# Substitutions in a minibinder directed at an RNF180-like ubiquitin ligase

The target was an E3 ubiquitin-protein ligase RNF180-like protein from the wasp group Proctotrupomorpha, and the sequence used may represent a single domain of it. The binder was a helical minibinder of 89 residues.

Target sequence: MPAKITEIKCKRCRNLLFTEEVSPSLTAHGQVIGAGARNTKCNSDVQEDCLYLAEDNMPDWIHEVVDRENWIRGKLYCPLCHARIGSFDFVSPKKCNCGEYVPPPIRITYSKVDTPHR

Starting binder sequence: NFERRYGMENLTPKELRKFEIHAKRYREHKQYVEAMEKFFRENPGEVSEEDRAYLENVKESKPAFKKQMKREWEAMGIDFEKFFRENLE

Co-folded model of the target and the binder:
């Protein structure tokens, strides 16, 4: 039987936004969500309302938006129904509480998507 | 050759993509800061306190991203300090 592919979909219209095999969902510390033991000194709660994507695996449609915004910052909308689903910021990212990590630059709001992680 | 010069000859395609995206992101950040500093210098009456605070916040994030680049590139075997000095400074 084929391995299950985890899909992240727009909550409003159920449009497929990305799969985790292509674009892993990350914590604010850049760890794959659900990957087991965490090895961080940070007591961060900043990741509770969103998941993160790394710039080197971002879905093609997000890459196109990032290019259009000259890799600065912007909002992300579902490509089908245009509901707001997240944001990105490459130039003034929120630092982790410990100051040692920069969260991944692409944020997807949990309340705007269907994901097995919530 | 270029790859051997920086310890990059054995990168997987995925590692090479990460390297390329990080370098692009760093260059975009640098270009943005330089352009905005030039604009602020040439147009002081058109720049709000909010604009200045934003640029300072942007400038403060650069050392953290550089540190992240160093960690990740060295984990892939790349000579970060040499590449950075010769190509990104």
């Amino acid at each position: 039987m084929p391995a299950k592919i985890t899909e992240i979909k727009c909550k409003r219209c159920r449009n497929l936004l990305f799969t985790e095999e292509v674009s892993p969902s990350l914590t604010a510390h850049g760890q794959v969500i659900g990957a087991g033991a965490r090895n961080t000194k940070c007591n961060s709660d900043v990741q509770e309302d969103c998941l993160y994507l790394a710039e080197d695996n971002m879905p093609d449609w997000i890459h196109e938006v990032v290019d259009r915004e000259n890799w600065i910052r912007g909002k992300l909308y579902c490509p089908l129904c245009h509901a707001r689903i997240g944001s990105f910021d490459f130039v003034s990212p929120k630092k982790c509480n410990c100051g040692e990590y920069v969260p991944p630059p692409i944020r997807i709001t949990y309340s705007k998507v269907d994901t097995p992680h919530r | 050759n270029f790859e051997r010069r920086y310890g990059m000859e054995n990168l997987t395609p995925k590692e090479l993509r990460k390297f390329e995206i990080h370098a692009k992101r760093y260059r975009e950040h640098k270009q943005y800061v330089e352009a905005m500093e030039k604009f602020f210098r040439e147009n002081p009456g058109e720049v709000s306190e909010e604009d200045r605070a934003y640029l300072e916040n942007v400038k403060e994030s650069k050392p953290a991203f550089k540190k992240q680049m160093k960690r990740e590139w060295e984990a892939m075997g790349i000579d970060f300090e040499k590449f950075f000095r010769e190509n990104l400074e």

The site consisted mostly of target loops. It included an acidic pair, E55 and D56, the nonpolar residues W71, I72, F90 and V91, and a proline-rich stretch running from P93 to P105. The starting binder lay against this surface with its second and third helices.

All structures and outcomes described here were computed, and none was tested by experiment. Each design was made from, and compared with, the best one so far, called the working design.

Design 1. Relative to the starting sequence, K18R in helix 2 was predicted to disfavor complex formation. Binder K18 had rested against target D56. Arginine kept the positive charge, but the variant could not be placed on the target with confidence, so there were no new contacts to explain the decline. Lysine was retained.

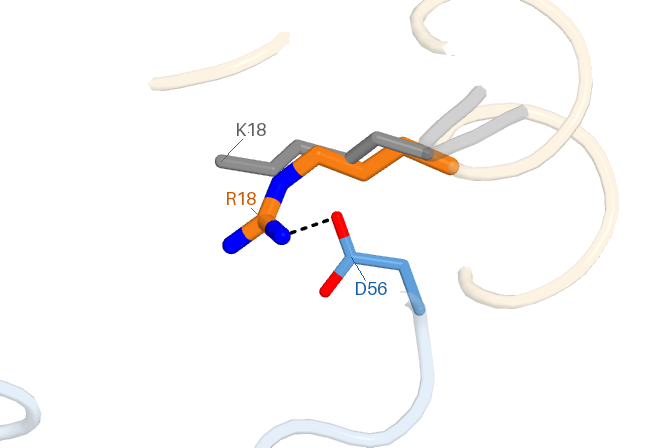
The K18R substitution beside target D56, with the old side chain in gray, the new one in orange and the target residue in blue. In every panel, a dashed line is a polar contact in that particular model; the text follows the consensus of the predictions, so the two can differ.

Design 2. The F65D variant, altered in helix 3, was expected to bind much more weakly than the working design. Binder F65 had only grazed target E55 and V102, and no reliable binding arrangement emerged with aspartate. A negative charge near E55 may have been repelled, or the loss of a large nonpolar group may have unsettled the helix. The substitution was discarded.

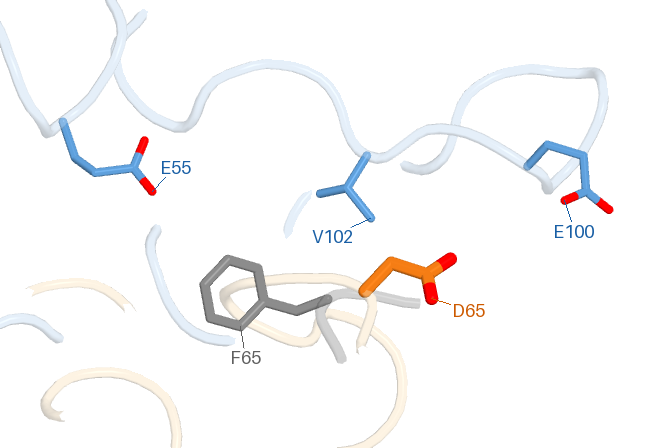
F65D, with the variant laid onto the earlier design's pose, near target E55, E100 and V102.

Design 3. Predicted binding strength for E28L, in helix 2, was higher than for the working design. Both glutamate and leucine lay against target W71, but leucine probably suited the indole ring better, offering a nonpolar surface with no charge to strip of water. Elsewhere, binder Y54 switched its hydrogen bond from target R73 to D89, binder R25 came against target E55, and binder Q68 gained a hydrogen bond to the backbone of target V102. E28L was carried forward.

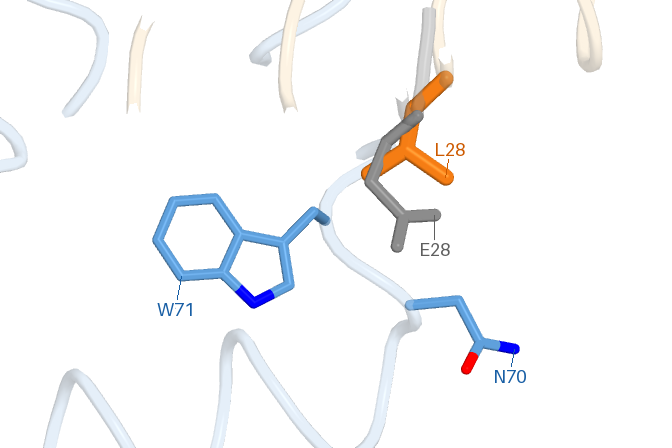
E28L beside target N70 and W71.

Design 4. L16I, in helix 2, was expected to leave binding about as it was. Neither leucine nor isoleucine made lasting contact with the target, so exchanging these isomers presumably mattered little to the interface. The working design kept L16.

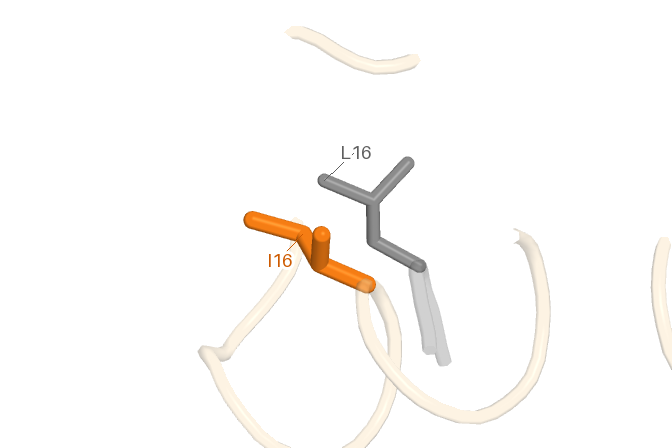
L16I, with no target residue close enough to be drawn.

Design 5. The computed effect of S61G, in helix 3, on binding was favorable. Serine had brushed target V91, S92, P93 and K95, whereas glycine lightly touched P93 and Y101, and the binder shifted its position. Binder H22 now met target E55, binder R25 hydrogen-bonded to the backbone of target P103, and binder N57 to target S92. In exchange, R25 left E55, and binder Q68 and R71 lost their hydrogen bonds to the target backbone at V102 and E100. Glycine usually destabilizes a helix, but here removing the side chain may have allowed a better overall fit. S61G joined the working design.

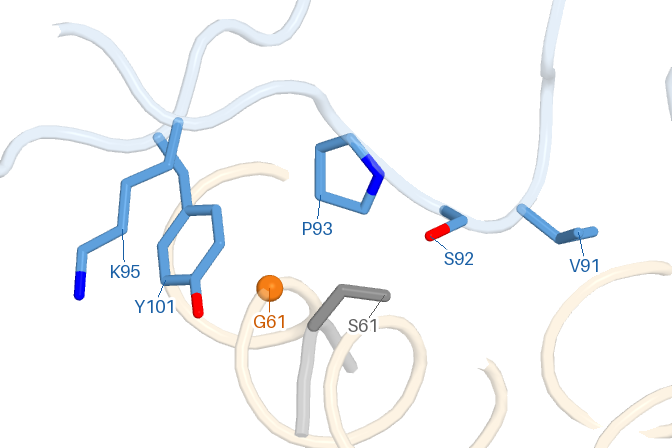
S61G among target V91, S92, P93, K95 and Y101.

Design 6. Relative to the working design, G61D was predicted to disfavor complex formation strongly. The aspartate formed a hydrogen bond with target S92 and a salt bridge with target K95, and binder R71 regained its bond to the backbone of target E100. However, the contacts that binder H22, R25 and N57 had gained with glycine all disappeared. The likely lesson was that attractive local contacts could not repay the cost of fitting a larger, charged group into this space. Glycine stayed.

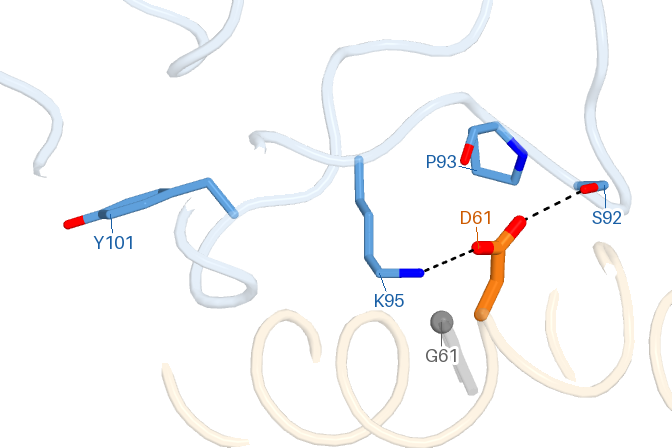
G61D with target S92, P93, K95 and Y101.

Design 7. The F84Y variant, altered in helix 4, was expected to bind more tightly than the working design. Neither aromatic residue had a persistent contact with the target, although binder F65 gained one with target P103. An indirect effect through the binder's own packing was possible, but the contacts did not show how the added hydroxyl helped. F84Y was carried forward.

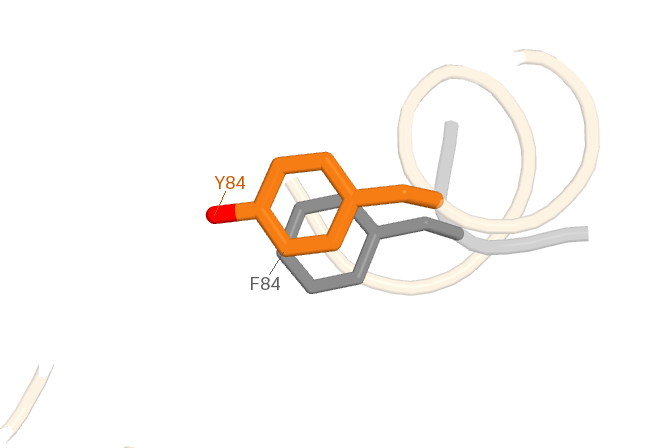
F84Y, with no target residue near enough to appear.

Design 8. Modelled binding strength for F65I was about level with that of the working design. By this stage the phenylalanine lay against target V91, P93 and P103, and isoleucine reached only P93. Meanwhile, binder K18 gained a salt bridge to target D56, and binder H29 a hydrogen bond to the backbone of target V91, which may have compensated. Together with F65D, tested in an earlier background, this suggested that nonpolar character mattered more here than the ring itself. F65 was retained.

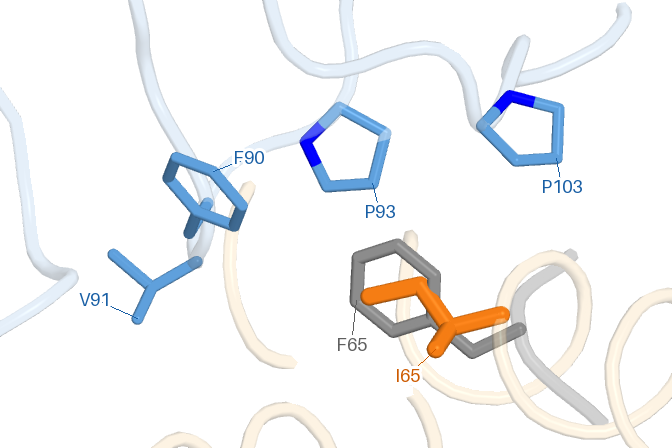
F65I near target F90, V91, P93 and P103.

Design 9. Q68M, in helix 3, was expected to weaken binding. Methionine lay against target P103 as glutamine had, but binder N57 lost its packing against target Y101, and binder F65 lost P103. The polar amide may have helped to seat helix 3 along this loop in a way that a nonpolar chain of similar length could not. The working design kept Q68.

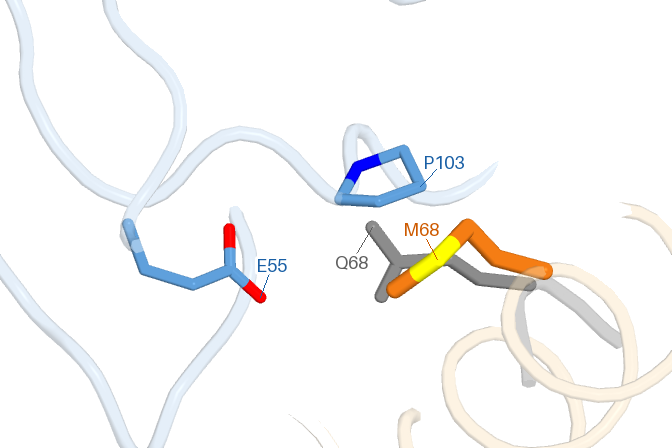
Q68M with target E55 and P103.

Design 10. The predicted effect on binding of A64H and Q68E, made together in helix 3, was detrimental. Histidine preserved alanine's contact with target Y101, whereas glutamate gave up glutamine's contact with target P103 and found no stable partner. Binder H22 also left target E55, and hydrogen bonds were lost from binder R25 to the P103 backbone and from binder N57 to Y101. Repulsion between the new glutamate and E55 was a plausible cause, as was crowding by histidine, and the paired design could not separate them. Neither substitution was kept.

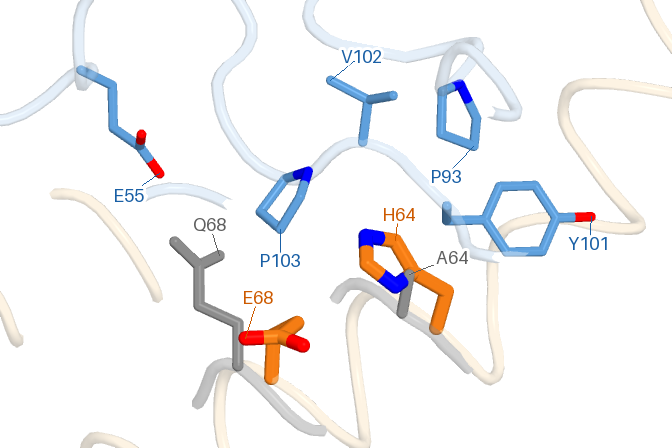
A64H and Q68E with target E55, P93, Y101, V102 and P103.

Design 11. Relative to the working design, L28V was predicted to leave complex formation essentially unaffected. Valine still rested on target W71, and binder R17 gained a hydrogen bond to the backbone of target D56. A smaller aliphatic group apparently covered the tryptophan adequately. With no clear advantage to valine, leucine remained.

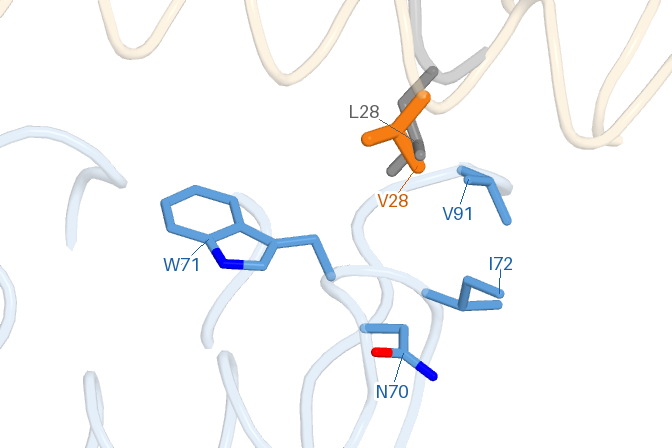
L28V beside target N70, W71, I72 and V91.

Design 12. The L28N variant was expected to bind far more weakly than the working design. Where leucine had sat against target W71, asparagine only skimmed N70 and W71. In helix 3, binder N57 and F65 also lost their packing against target Y101 and P103, respectively. Asparagine is close to leucine in size, and the smaller valine had been tolerated, so polarity was the likelier problem. That reading also fitted the earlier advantage of leucine over glutamate. L28 was retained.

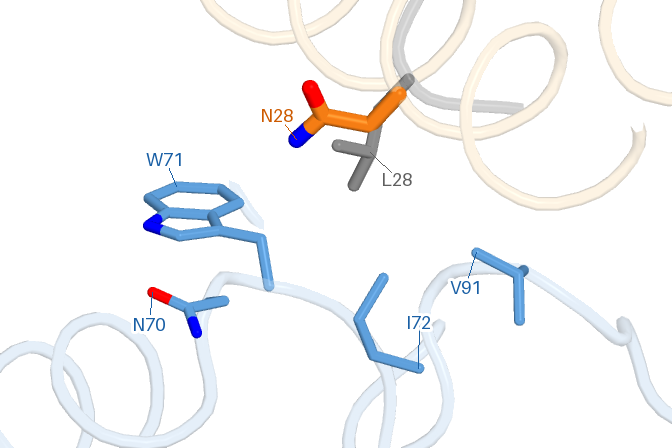
L28N beside target N70, W71, I72 and V91.

Design 13. Computed binding strength for the variant combining H29N in helix 2 with V58M in helix 3 was higher than for the working design. Histidine had leaned on target V91, and asparagine instead hydrogen-bonded to its backbone. Methionine, like valine before it, lay against target V91 and S92. New hydrogen bonds joined binder K14 to target N57, and binder H22 and Q68 to target E55. Binder Y32 lost contact with V91, and binder N57 lost a hydrogen bond to target Y101. The larger polar network may have accounted for the gain, but neither substitution could be credited alone. Both were carried forward.

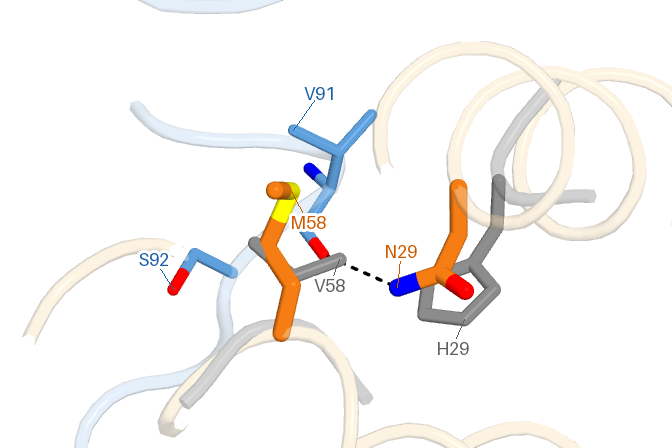
H29N and V58M with target V91 and S92.

Design 14. K18T was expected to leave binding roughly unchanged. Threonine kept lysine's contact with target D56 and added a hydrogen bond to it, while binder E72 came close to the same aspartate. The new bond and the approach of two negative charges may have offset each other. The working design kept K18.

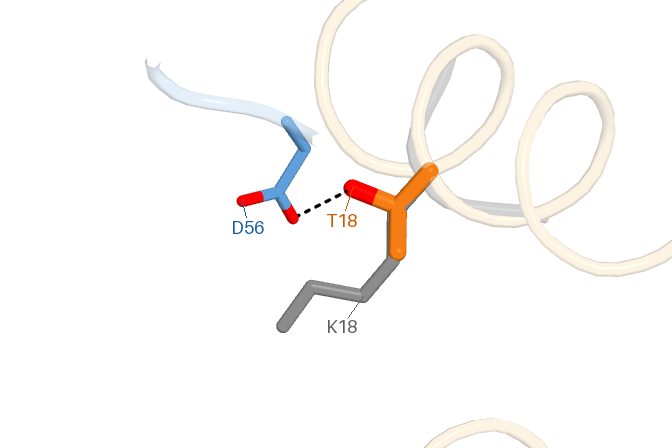
K18T beside target D56.

Design 15. The modelled effect of R25I, in helix 2, on binding was severely detrimental. Arginine had hydrogen-bonded to the backbones of target F90 and P103 while lying against F90 and P105. Isoleucine contacted target E55, W71 and F90, but its side chain could form no hydrogen bonds. Binder Y32 regained target V91, yet binder K14, L28 and Y54 lost, respectively, a hydrogen bond to target N57 and packing against target I72 and D89. Arginine's reach and multiple donors probably tied two target segments to the binder, a role that nonpolar contact could not fill. R25 was retained.

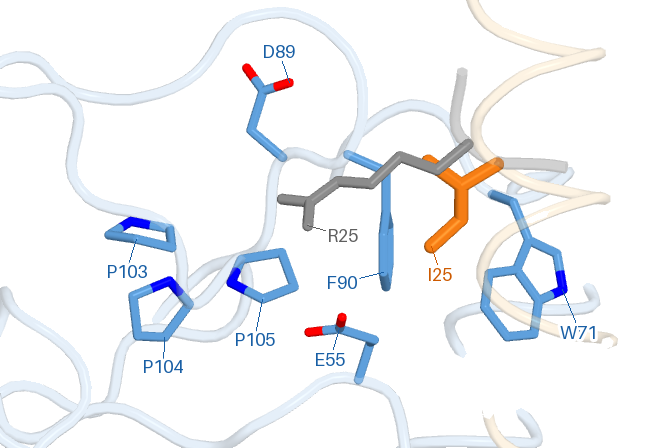
R25I among target E55, W71, D89, F90, P103, P104 and P105.

Design 16. Relative to the working design, E60I in helix 3 was predicted to make little difference to complex formation. Glutamate had both lain against target Y101 and hydrogen-bonded to it, and isoleucine preserved only the packing. Either that bond contributed little, or nonpolar contact with the ring made up for it. E60 stayed.

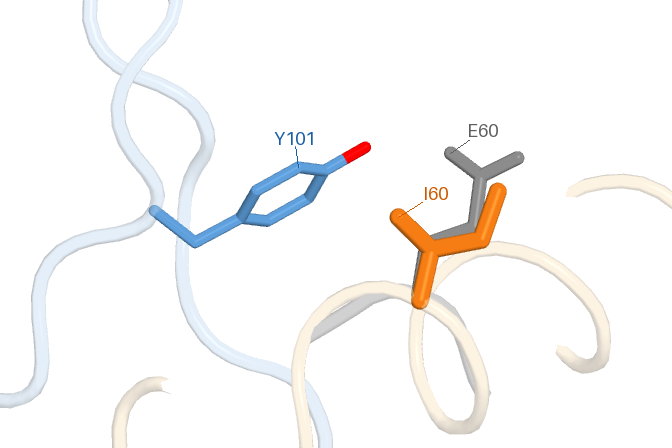
E60I beside target Y101.

Design 17. The variant carrying M58V and Q68E was expected to bind much more weakly than the working design. The restored valine contacted target V91 and S92, as methionine had. Glutamate, however, lost both of glutamine's interactions, the hydrogen bond to target E55 and the contact with target P103. Binder K14 and E60 also lost hydrogen bonds to target N57 and Y101, and binder L28 left target I72. Both designs containing Q68E had fared poorly, which pointed to repulsion by E55, but this substitution was never made alone and M58V may have contributed. Neither was kept.

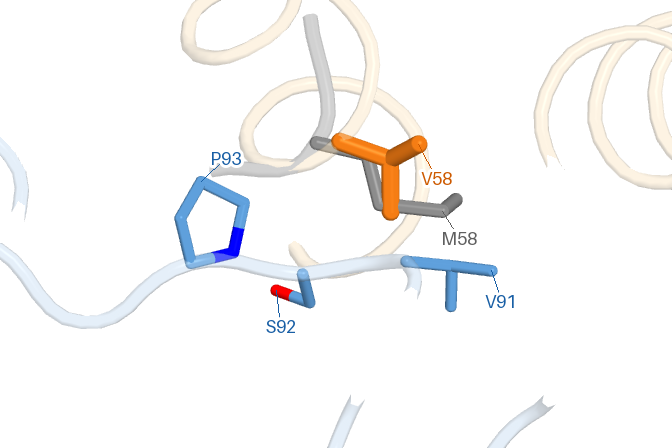
M58V with target V91, S92 and P93.

The best design overall was design 13, which carried E28L, H29N, V58M, S61G and F84Y. It was predicted to bind far better than the starting sequence, and its interface was modelled with confidence.

Final binder sequence: NFERRYGMENLTPKELRKFEIHAKRYRLNKQYVEAMEKFFRENPGEVSEEDRAYLENMKEGKPAFKKQMKREWEAMGIDFEKFYRENLE

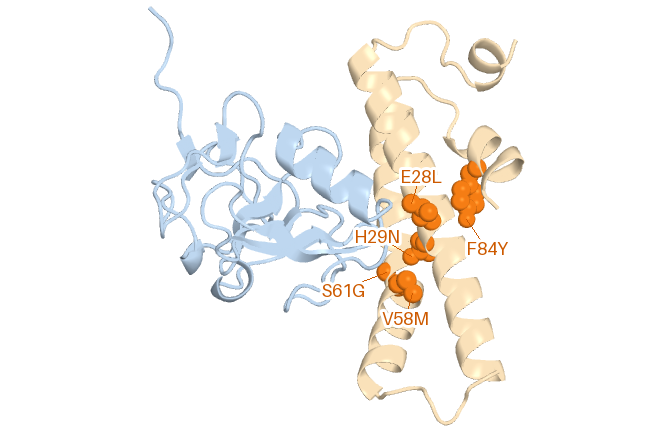
The whole final complex, with the target in pale blue, the binder in pale orange and the side chains that differ from the start as orange spheres.

Taken together, the predictions favored a binder that combined nonpolar cover for target W71, I72 and V91 with hydrogen bonds to the backbone of the target loops. On binder helix 2, they favored arginine at position 25, reaching target F90 and P103, and an aliphatic residue, leucine or valine, at position 28 against W71. Binder I21, K24 and Y32 completed the cover of W71 and I72, although they were never varied. Asparagine at 29 and methionine at 58 were favored as a pair around target V91.

On helix 3, the predictions favored glycine at 61, a nonpolar residue at 65 beside target P93, and glutamine at 68 between target E55 and P103. Tyrosine at 84, away from the interface, was preferred for unexplained reasons. Isoleucine was tolerated at 16 and 60, and threonine at 18. The choices to avoid were arginine at 18, isoleucine at 25, a polar residue at 28, aspartate at 61 or 65, and methionine or, less certainly, glutamate at 68.